Interviewer: The target is ADP-ribose pyrophosphatase from Methanomicrobia: MNINGENSIQSAYGRRRGTAIINTEKGIIVVAERNSKFLLPGGGTRPHEMQIESAIREVKEELGVYPVEVKFLFRYMAAKVFFMKVVGTPIPHNEISRIGYYNPSCNLEVSNNTKKILDIYYGSYMAP

The starting minibinder is: SNLEFLFKVTDNIESQEQQEAAGELFVVYILEIFEEAGESVDEKELEAVVKENINKLAAAIANIKKAGVSDGEAFKKLRKFIKALIKEYRAQ

Computed backbone of the complex, before any changes:
């Protein structure tokens, strides 16, 4: 299977994650692998990679879009959450098979951590 | 390079609004650069230092881009530059 399973490293900086909130007219972009719950775009840092750069890289890799504005919003556990504006049309790439657009009224199945991040965003940073 | 987005933003500072946005981005990058090195920095102090020295910092970043050094060397140069600015700030 994959090598992203847990090893003995706990909350070390080298295992930090970058996560993106991309708010569009349709809603906040969420992504999913086949038969999986939706997550926010993002992923863990590579060796010597900053969390802001991992968020930017993952957005390009997962969606084929290019960030043009990036702002730090808040930390959630080992993740840093960034607001992004992007150019290009989101298209699933690599292991991503589905794209969704989240709003509080949607019926998309998001992971528990993704739901908590989105609740913080809507509670503090309100989107139209 | 892990600094590609930072370089792009730095190259496009023309308005006061862009200057403020770049300053916020500089703080984010610098905090992570210090974290990667295992060195501490006071975030509020850094925000003040960056705000007072935005033009100097933008110039330093542009020079680092022009030099074409590795990310590791760029991080070292930025940490050294920031420490010098903090020292000056504390001496006021």
């Amino acid at each position: 299977m994959n090598i992203n399973g847990e090893n003995s490293i706990q909350s070390a900086y080298g295992r930090r994650r970058g996560t993106a909130i991309i708010n569009t007219e349709k809603g906040i972009i969420v992504v999913a692998e086949r038969n999986s719950k939706f997550l926010l775009p993002g992923g863990g840092t590579r060796p010597h990679e900053m969390q802001i750069e991992s968020a930017i890289r993952e957005v390009k890799e997962e969606l084929g879009v290019y960030p043009v504005e990036v702002k730090f919003l808040f930390r959630y556990m080992a993740a840093k959450v960034f607001f992004m504006k992007v150019v290009g049309t989101p298209i699933p790439h690599n292991e991503i098979s589905r794209i969704g657009y989240y709003n509080p009224s949607c019926n998309l199945e998001v992971s528990n951590n993704t739901k908590k991040i989105l609740d913080i965003y809507y509670g503090s940073y309100m989107a139209p | 390079s892990n600094l590609e987005f930072l370089f792009k933003v730095t190259d496009n500072i023309e308005s006061q609004e862009q200057q403020e946005a770049a300053g916020e981005l500089f703080v984010v990058y610098i905090l992570e650069i210090f974290e990667e090195a295992g060195e501490s920095v006071d975030e509020k102090e850094l925000e003040a230092v960056v705000k007072e020295n935005i033009n100097k910092l933008a110039a330093a970043i542009a020079n680092i881009k022009k030099a074409g050094v590795s990310d590791g060397e760029a991080f070292k140069k930025l940490r050294k530059f920031i420490k010098a600015l903090i020292k000056e700030y504390r001496a006021q």

How does it sit?

Designer: Every structure and every gain, loss or tie here is computed, not measured. The binder's second helix lays V28, Y29 and E32 against the target's stretch from M50 to E53, while E32 and E35 pair with target K80. Binder F5 rests on target I56 and the strand around V68, and binder N2 and E36 hydrogen-bond to target H48.

Interviewer: What does F to R at position 75 do?

Designer: It is predicted to destabilize the complex greatly. F75, in the binder's fourth helix, lies against target M50, and a charged arginine probably suits that greasy contact poorly. The variant has no reliable placement on the target.

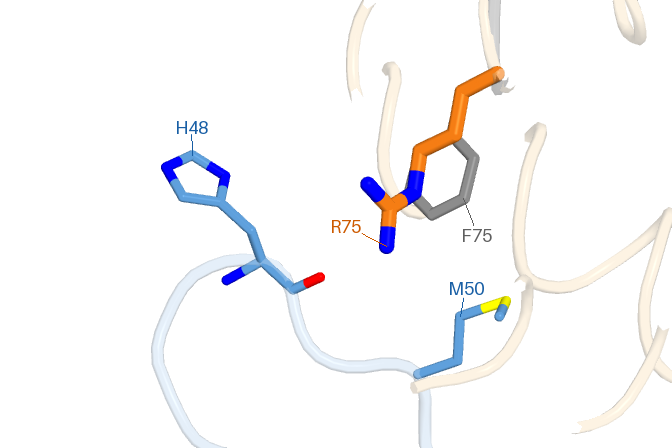
F to R at position 75, overlaid on the parent's arrangement near target H48 and M50, with the old side chain gray, the new orange and target residues blue. Here and below, any dashes link polar atoms that lie close in one sampled model; the text counts only contacts that most of the models share.

Interviewer: And Y to E at position 29?

Designer: A large destabilization is predicted. The binder's tyrosine covers target M50 and I52 and hydrogen-bonds to E53. Glutamate removes the ring and would bring negative charge near E53, which may be why no dependable arrangement emerges.

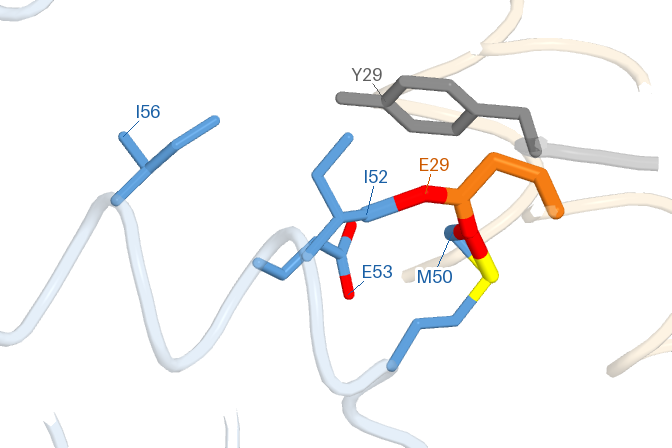
Y to E at position 29, with target M50, I52 and E53.

Interviewer: What about Y to F at position 29 with K to R at position 77?

Designer: The pair is predicted to destabilize the complex sharply, leaving the docking uncertain. Phenylalanine lacks the hydroxyl that bonds to target E53, while binder K77 has no consistent target contact. I suspect the hydroxyl, but this variant cannot separate the replacements.

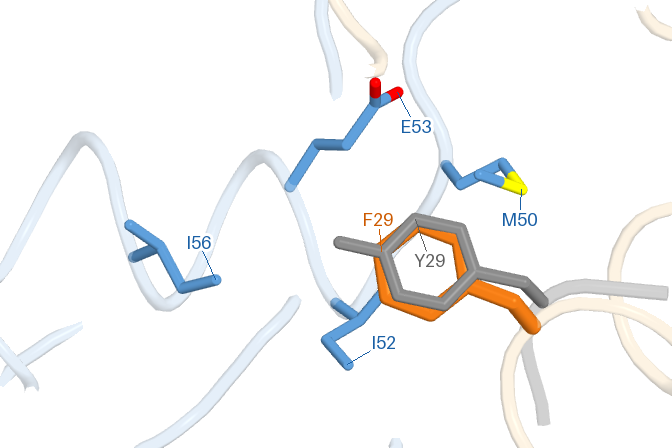
Y to F at position 29, with target M50, I52 and E53.

Interviewer: How about E to K at position 24 with L to T at position 25?

Designer: Predicted stability is essentially unchanged. On the second helix, K24 forms a salt bridge with target E69 where glutamate had no lasting partner. T25 grazes target E69 and V70, much as leucine grazes I52 and V70. Despite the new bridge, the starting design remains the parent.

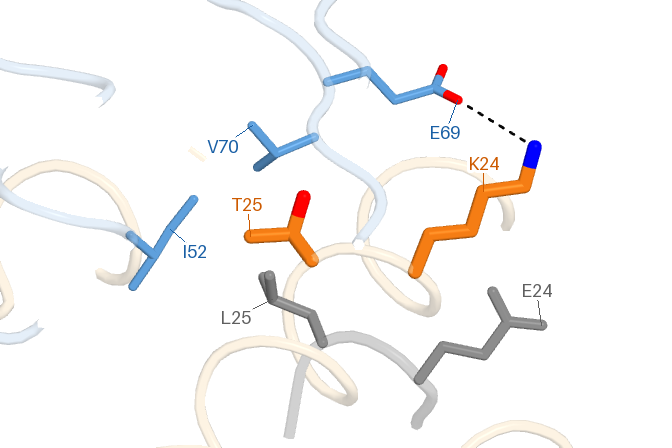
E to K at position 24 and L to T at position 25, with target I52, E69 and V70.

Interviewer: What happens with S to I at position 1?

Designer: It is predicted to destabilize the complex severely. The binder's terminal serine only brushes target E53, yet the isoleucine variant cannot be placed reliably. So faint a contact does not explain the loss.

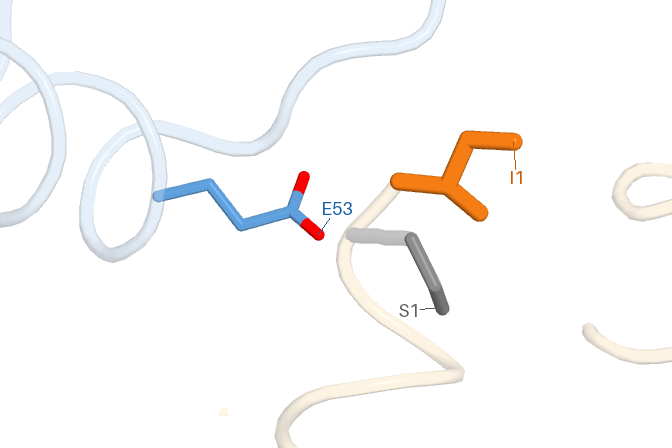
S to I at position 1, with target E53.

Interviewer: And F to M at position 5?

Designer: That is predicted to destabilize the complex. F5, in the first helix, contacts target I56, V68, E69 and V70. Methionine instead meets Y66 and V87, and the binder sits differently. A flexible chain may anchor this spot less well than a flat ring.

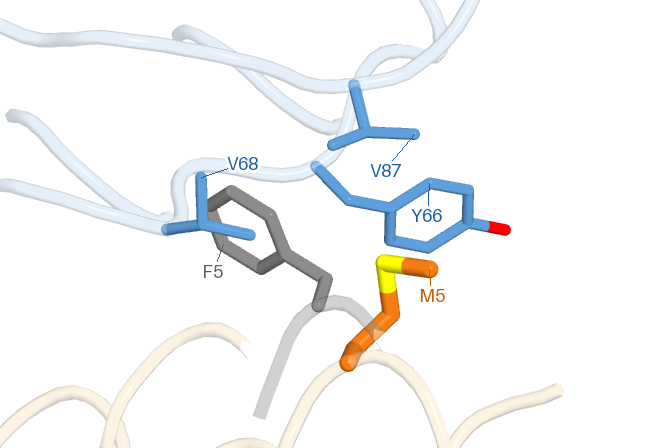
F to M at position 5, with the parent overlaid on the new arrangement near target Y66, V68 and V87.

Interviewer: What of V to A at position 28?

Designer: It is predicted to stabilize the complex greatly, and becomes the parent. Valine presses on target I52, whereas alanine just skims I52, F72 and F82. Binder F5 now reaches target P67, and binder A21 reaches E69. The smaller side chain perhaps lets the second helix settle better, even though binder E24 approaches the like-charged E69.

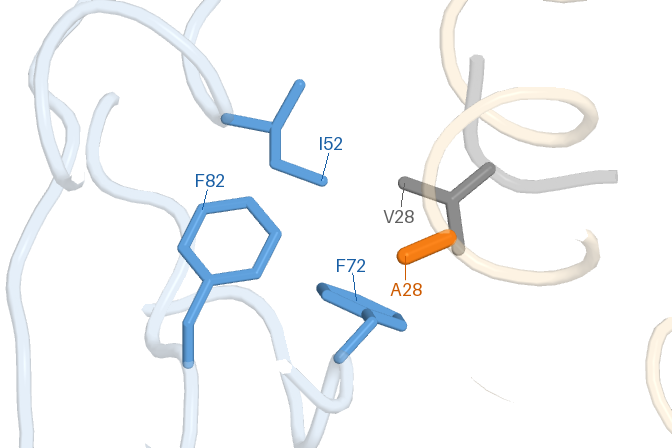
V to A at position 28, with target I52, F72 and F82.

Interviewer: And E to R at position 32?

Designer: The prediction is a heavily destabilized complex. Binder E32 accepts hydrogen bonds from the backbone of target Q51 and I52 and forms a salt bridge with K80. Arginine cannot accept those bonds and would likely repel K80, and no trustworthy arrangement remains.

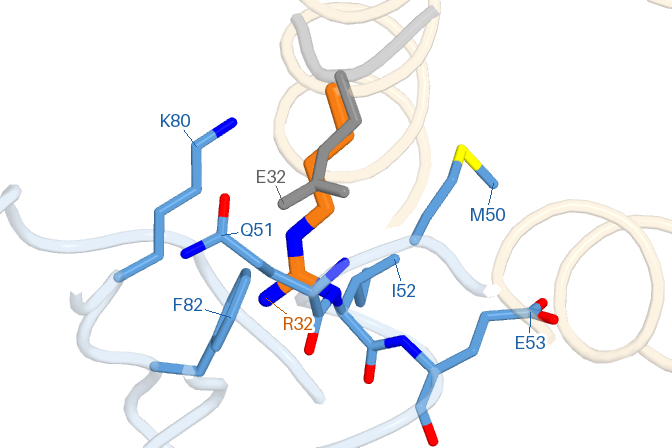
E to R at position 32, overlaid on the parent's arrangement near target Q51, I52 and K80.

Interviewer: What does N to L at position 2 do?

Designer: It is predicted to destabilize the complex. The asparagine, in the binder's opening loop, hydrogen-bonds to the backbone of target H48. Leucine merely leans on H48 and E53. A new bond from binder L3's backbone to target E53 apparently does not compensate.

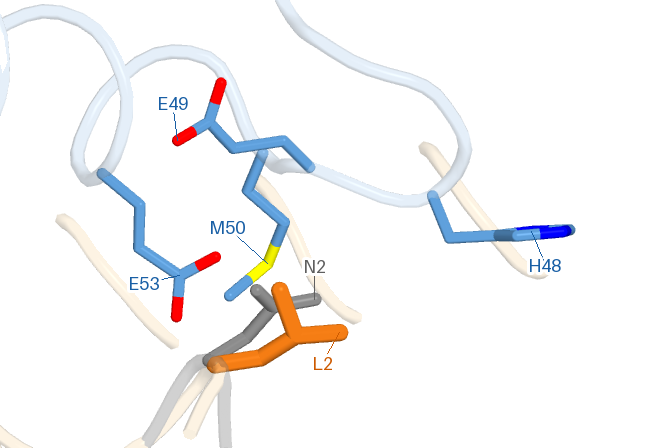
N to L at position 2, with target H48 and E53.

Interviewer: How about F to H at position 5?

Designer: This replacement is predicted to stabilize the complex and is carried forward. Histidine keeps contact with target I56 and P67, trades V68 and V70 for Y66, and hydrogen-bonds to P67's backbone. Binder N2 also gains a bond to target M50's backbone. A ring that can hydrogen-bond seems to offer more here than phenylalanine or methionine.

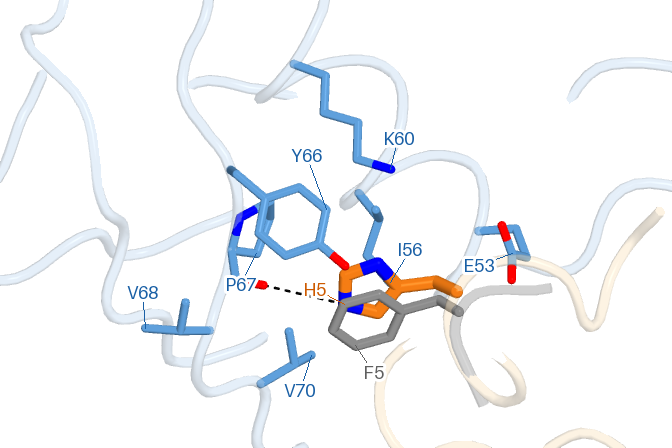
F to H at position 5, with target I56, Y66 and P67.

Interviewer: And A to Q at position 21?

Designer: Strong destabilization is predicted. The alanine, on the binder's second helix, sits against target E69, and the glutamine variant finds no convincing placement. The contacts leave the cause unclear.

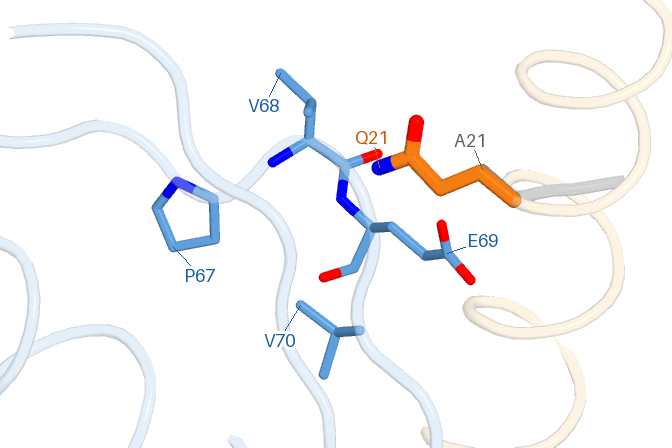
A to Q at position 21, overlaid on the parent's arrangement near target V68 and E69.

Interviewer: What about Y to W at position 29?

Designer: It is predicted to destabilize the complex markedly, with no reliable docking. Tryptophan is bulkier and lacks the hydroxyl for target E53. Considering glutamate and phenylalanine too, I infer that this site favors tyrosine's combination of ring and hydroxyl.

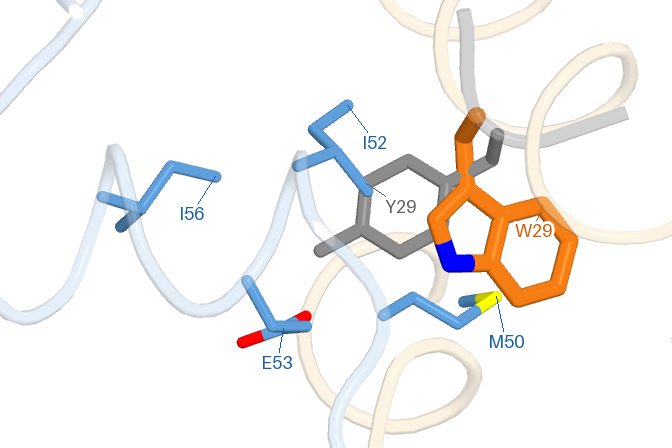
Y to W at position 29, overlaid on the parent's arrangement near target M50, I52 and E53.

Interviewer: And K to E at position 8?

Designer: The predicted effect is neutral, so the parent stays. The first-helix lysine hardly reaches target Y66, while glutamate rests on it and hydrogen-bonds to it. Binder H5 gains a bond to target K60, but binder E17 nears the negative target E69, possibly offsetting the gains.

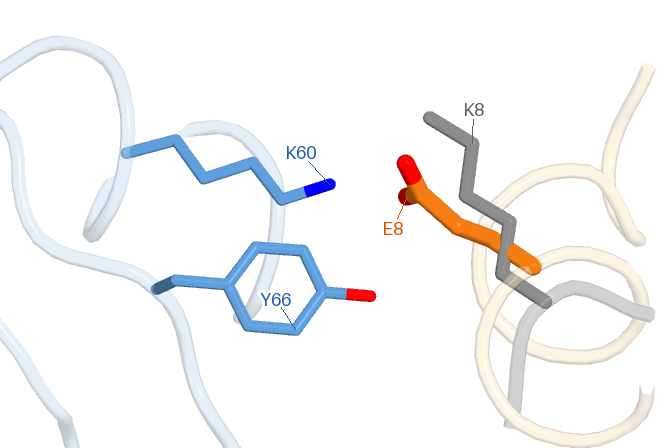
K to E at position 8, with target K60 and Y66.

Interviewer: What about A to Q at position 21 with L to T at position 25?

Designer: Together they are predicted to stabilize the complex, giving a new parent. Q21 contacts target V68 as well as E69. T25 keeps leucine's backbone bond with target V70 and adds one from its hydroxyl to V70's backbone. Binder H5 bonds to target K60, and binder E24's unfavorable charge pairing with E69 eases. Glutamine alone fares badly, and threonine alongside K24 was neutral in the starting design, so the benefit may depend on the combination.

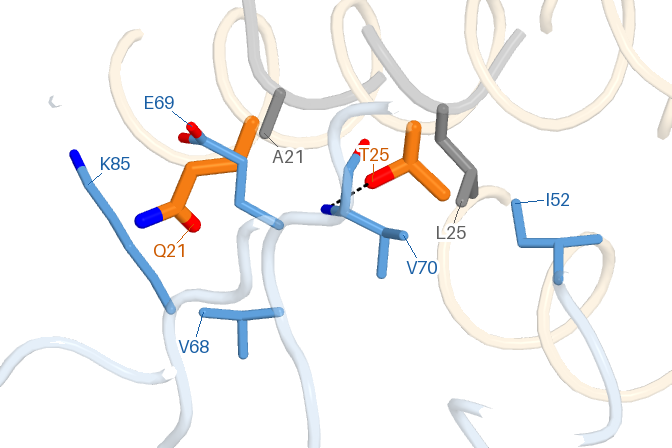
A to Q at position 21 and L to T at position 25, with target V68, E69 and V70.

Interviewer: What does E to R at position 43 do?

Designer: It is predicted to destabilize the complex substantially. E43, in the binder's third helix, has only a glancing contact with target F72. That does not explain why the arginine variant loses any dependable placement.

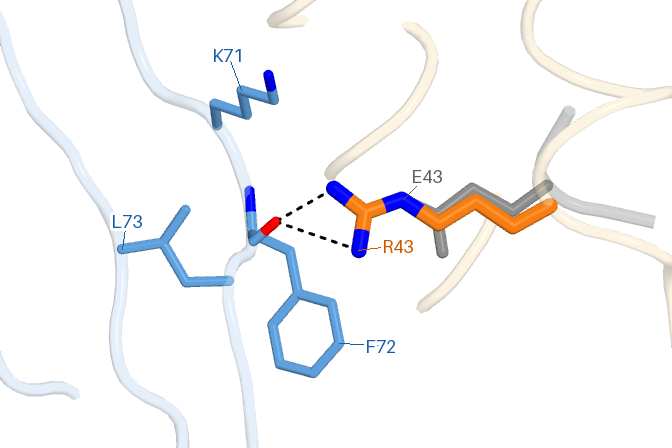
E to R at position 43, with target K71, F72 and L73.

Interviewer: And N to F at position 2?

Designer: A major destabilization is predicted. Asparagine bonds to the backbone of target H48 and M50, whereas phenylalanine only touches E53. The bonds from binder H5 to target K60 and binder Y29 to target E53 also disappear. As with leucine, a nonpolar side chain seems unable to hold this loop in place.

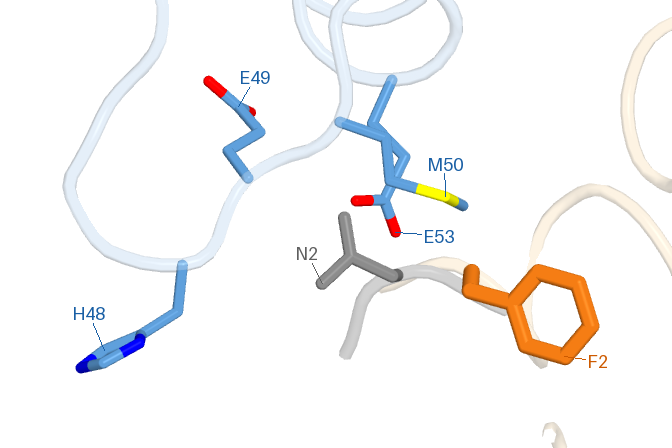
N to F at position 2, with target H48, M50 and E53.

Interviewer: Which design comes out best?

Designer: The one carrying H5, Q21, T25 and A28, which is predicted to form a far more stable complex than the start, with a confidently modelled interface: SNLEHLFKVTDNIESQEQQEQAGETFVAYILEIFEEAGESVDEKELEAVVKENINKLAAAIANIKKAGVSDGEAFKKLRKFIKALIKEYRAQ

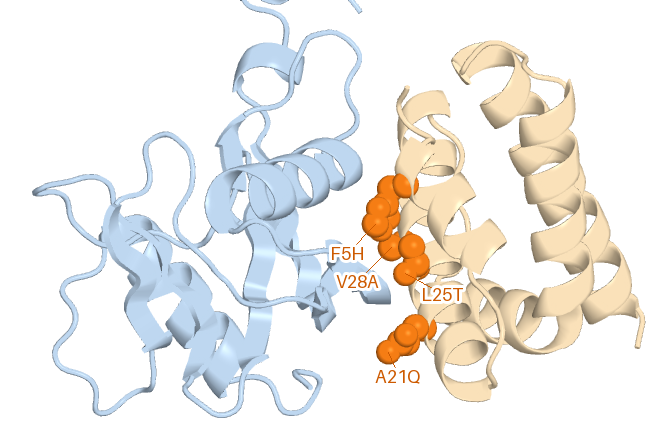
The final complex, with the target pale blue, the binder pale orange and the side chains that differ from the start as orange spheres.

Interviewer: What does this target want from a binder?

Designer: The predictions favor binder Y29 and F75 against target M50, with Y29's hydroxyl reaching E53. They favor an acidic residue at binder position 32 for the target's K80 and its Q51 and I52 backbone, and a small one at 28. Target backbone also finds polar partners in binder N2, H5 and T25, the last accompanied by Q21.

They argue against arginine at binder positions 32, 43 or 75, nonpolar replacements at 1 or 2, methionine at 5, glutamine at 21 without T25, and giving up Y29. An extra salt bridge or hydrogen bond does not guarantee a predicted gain.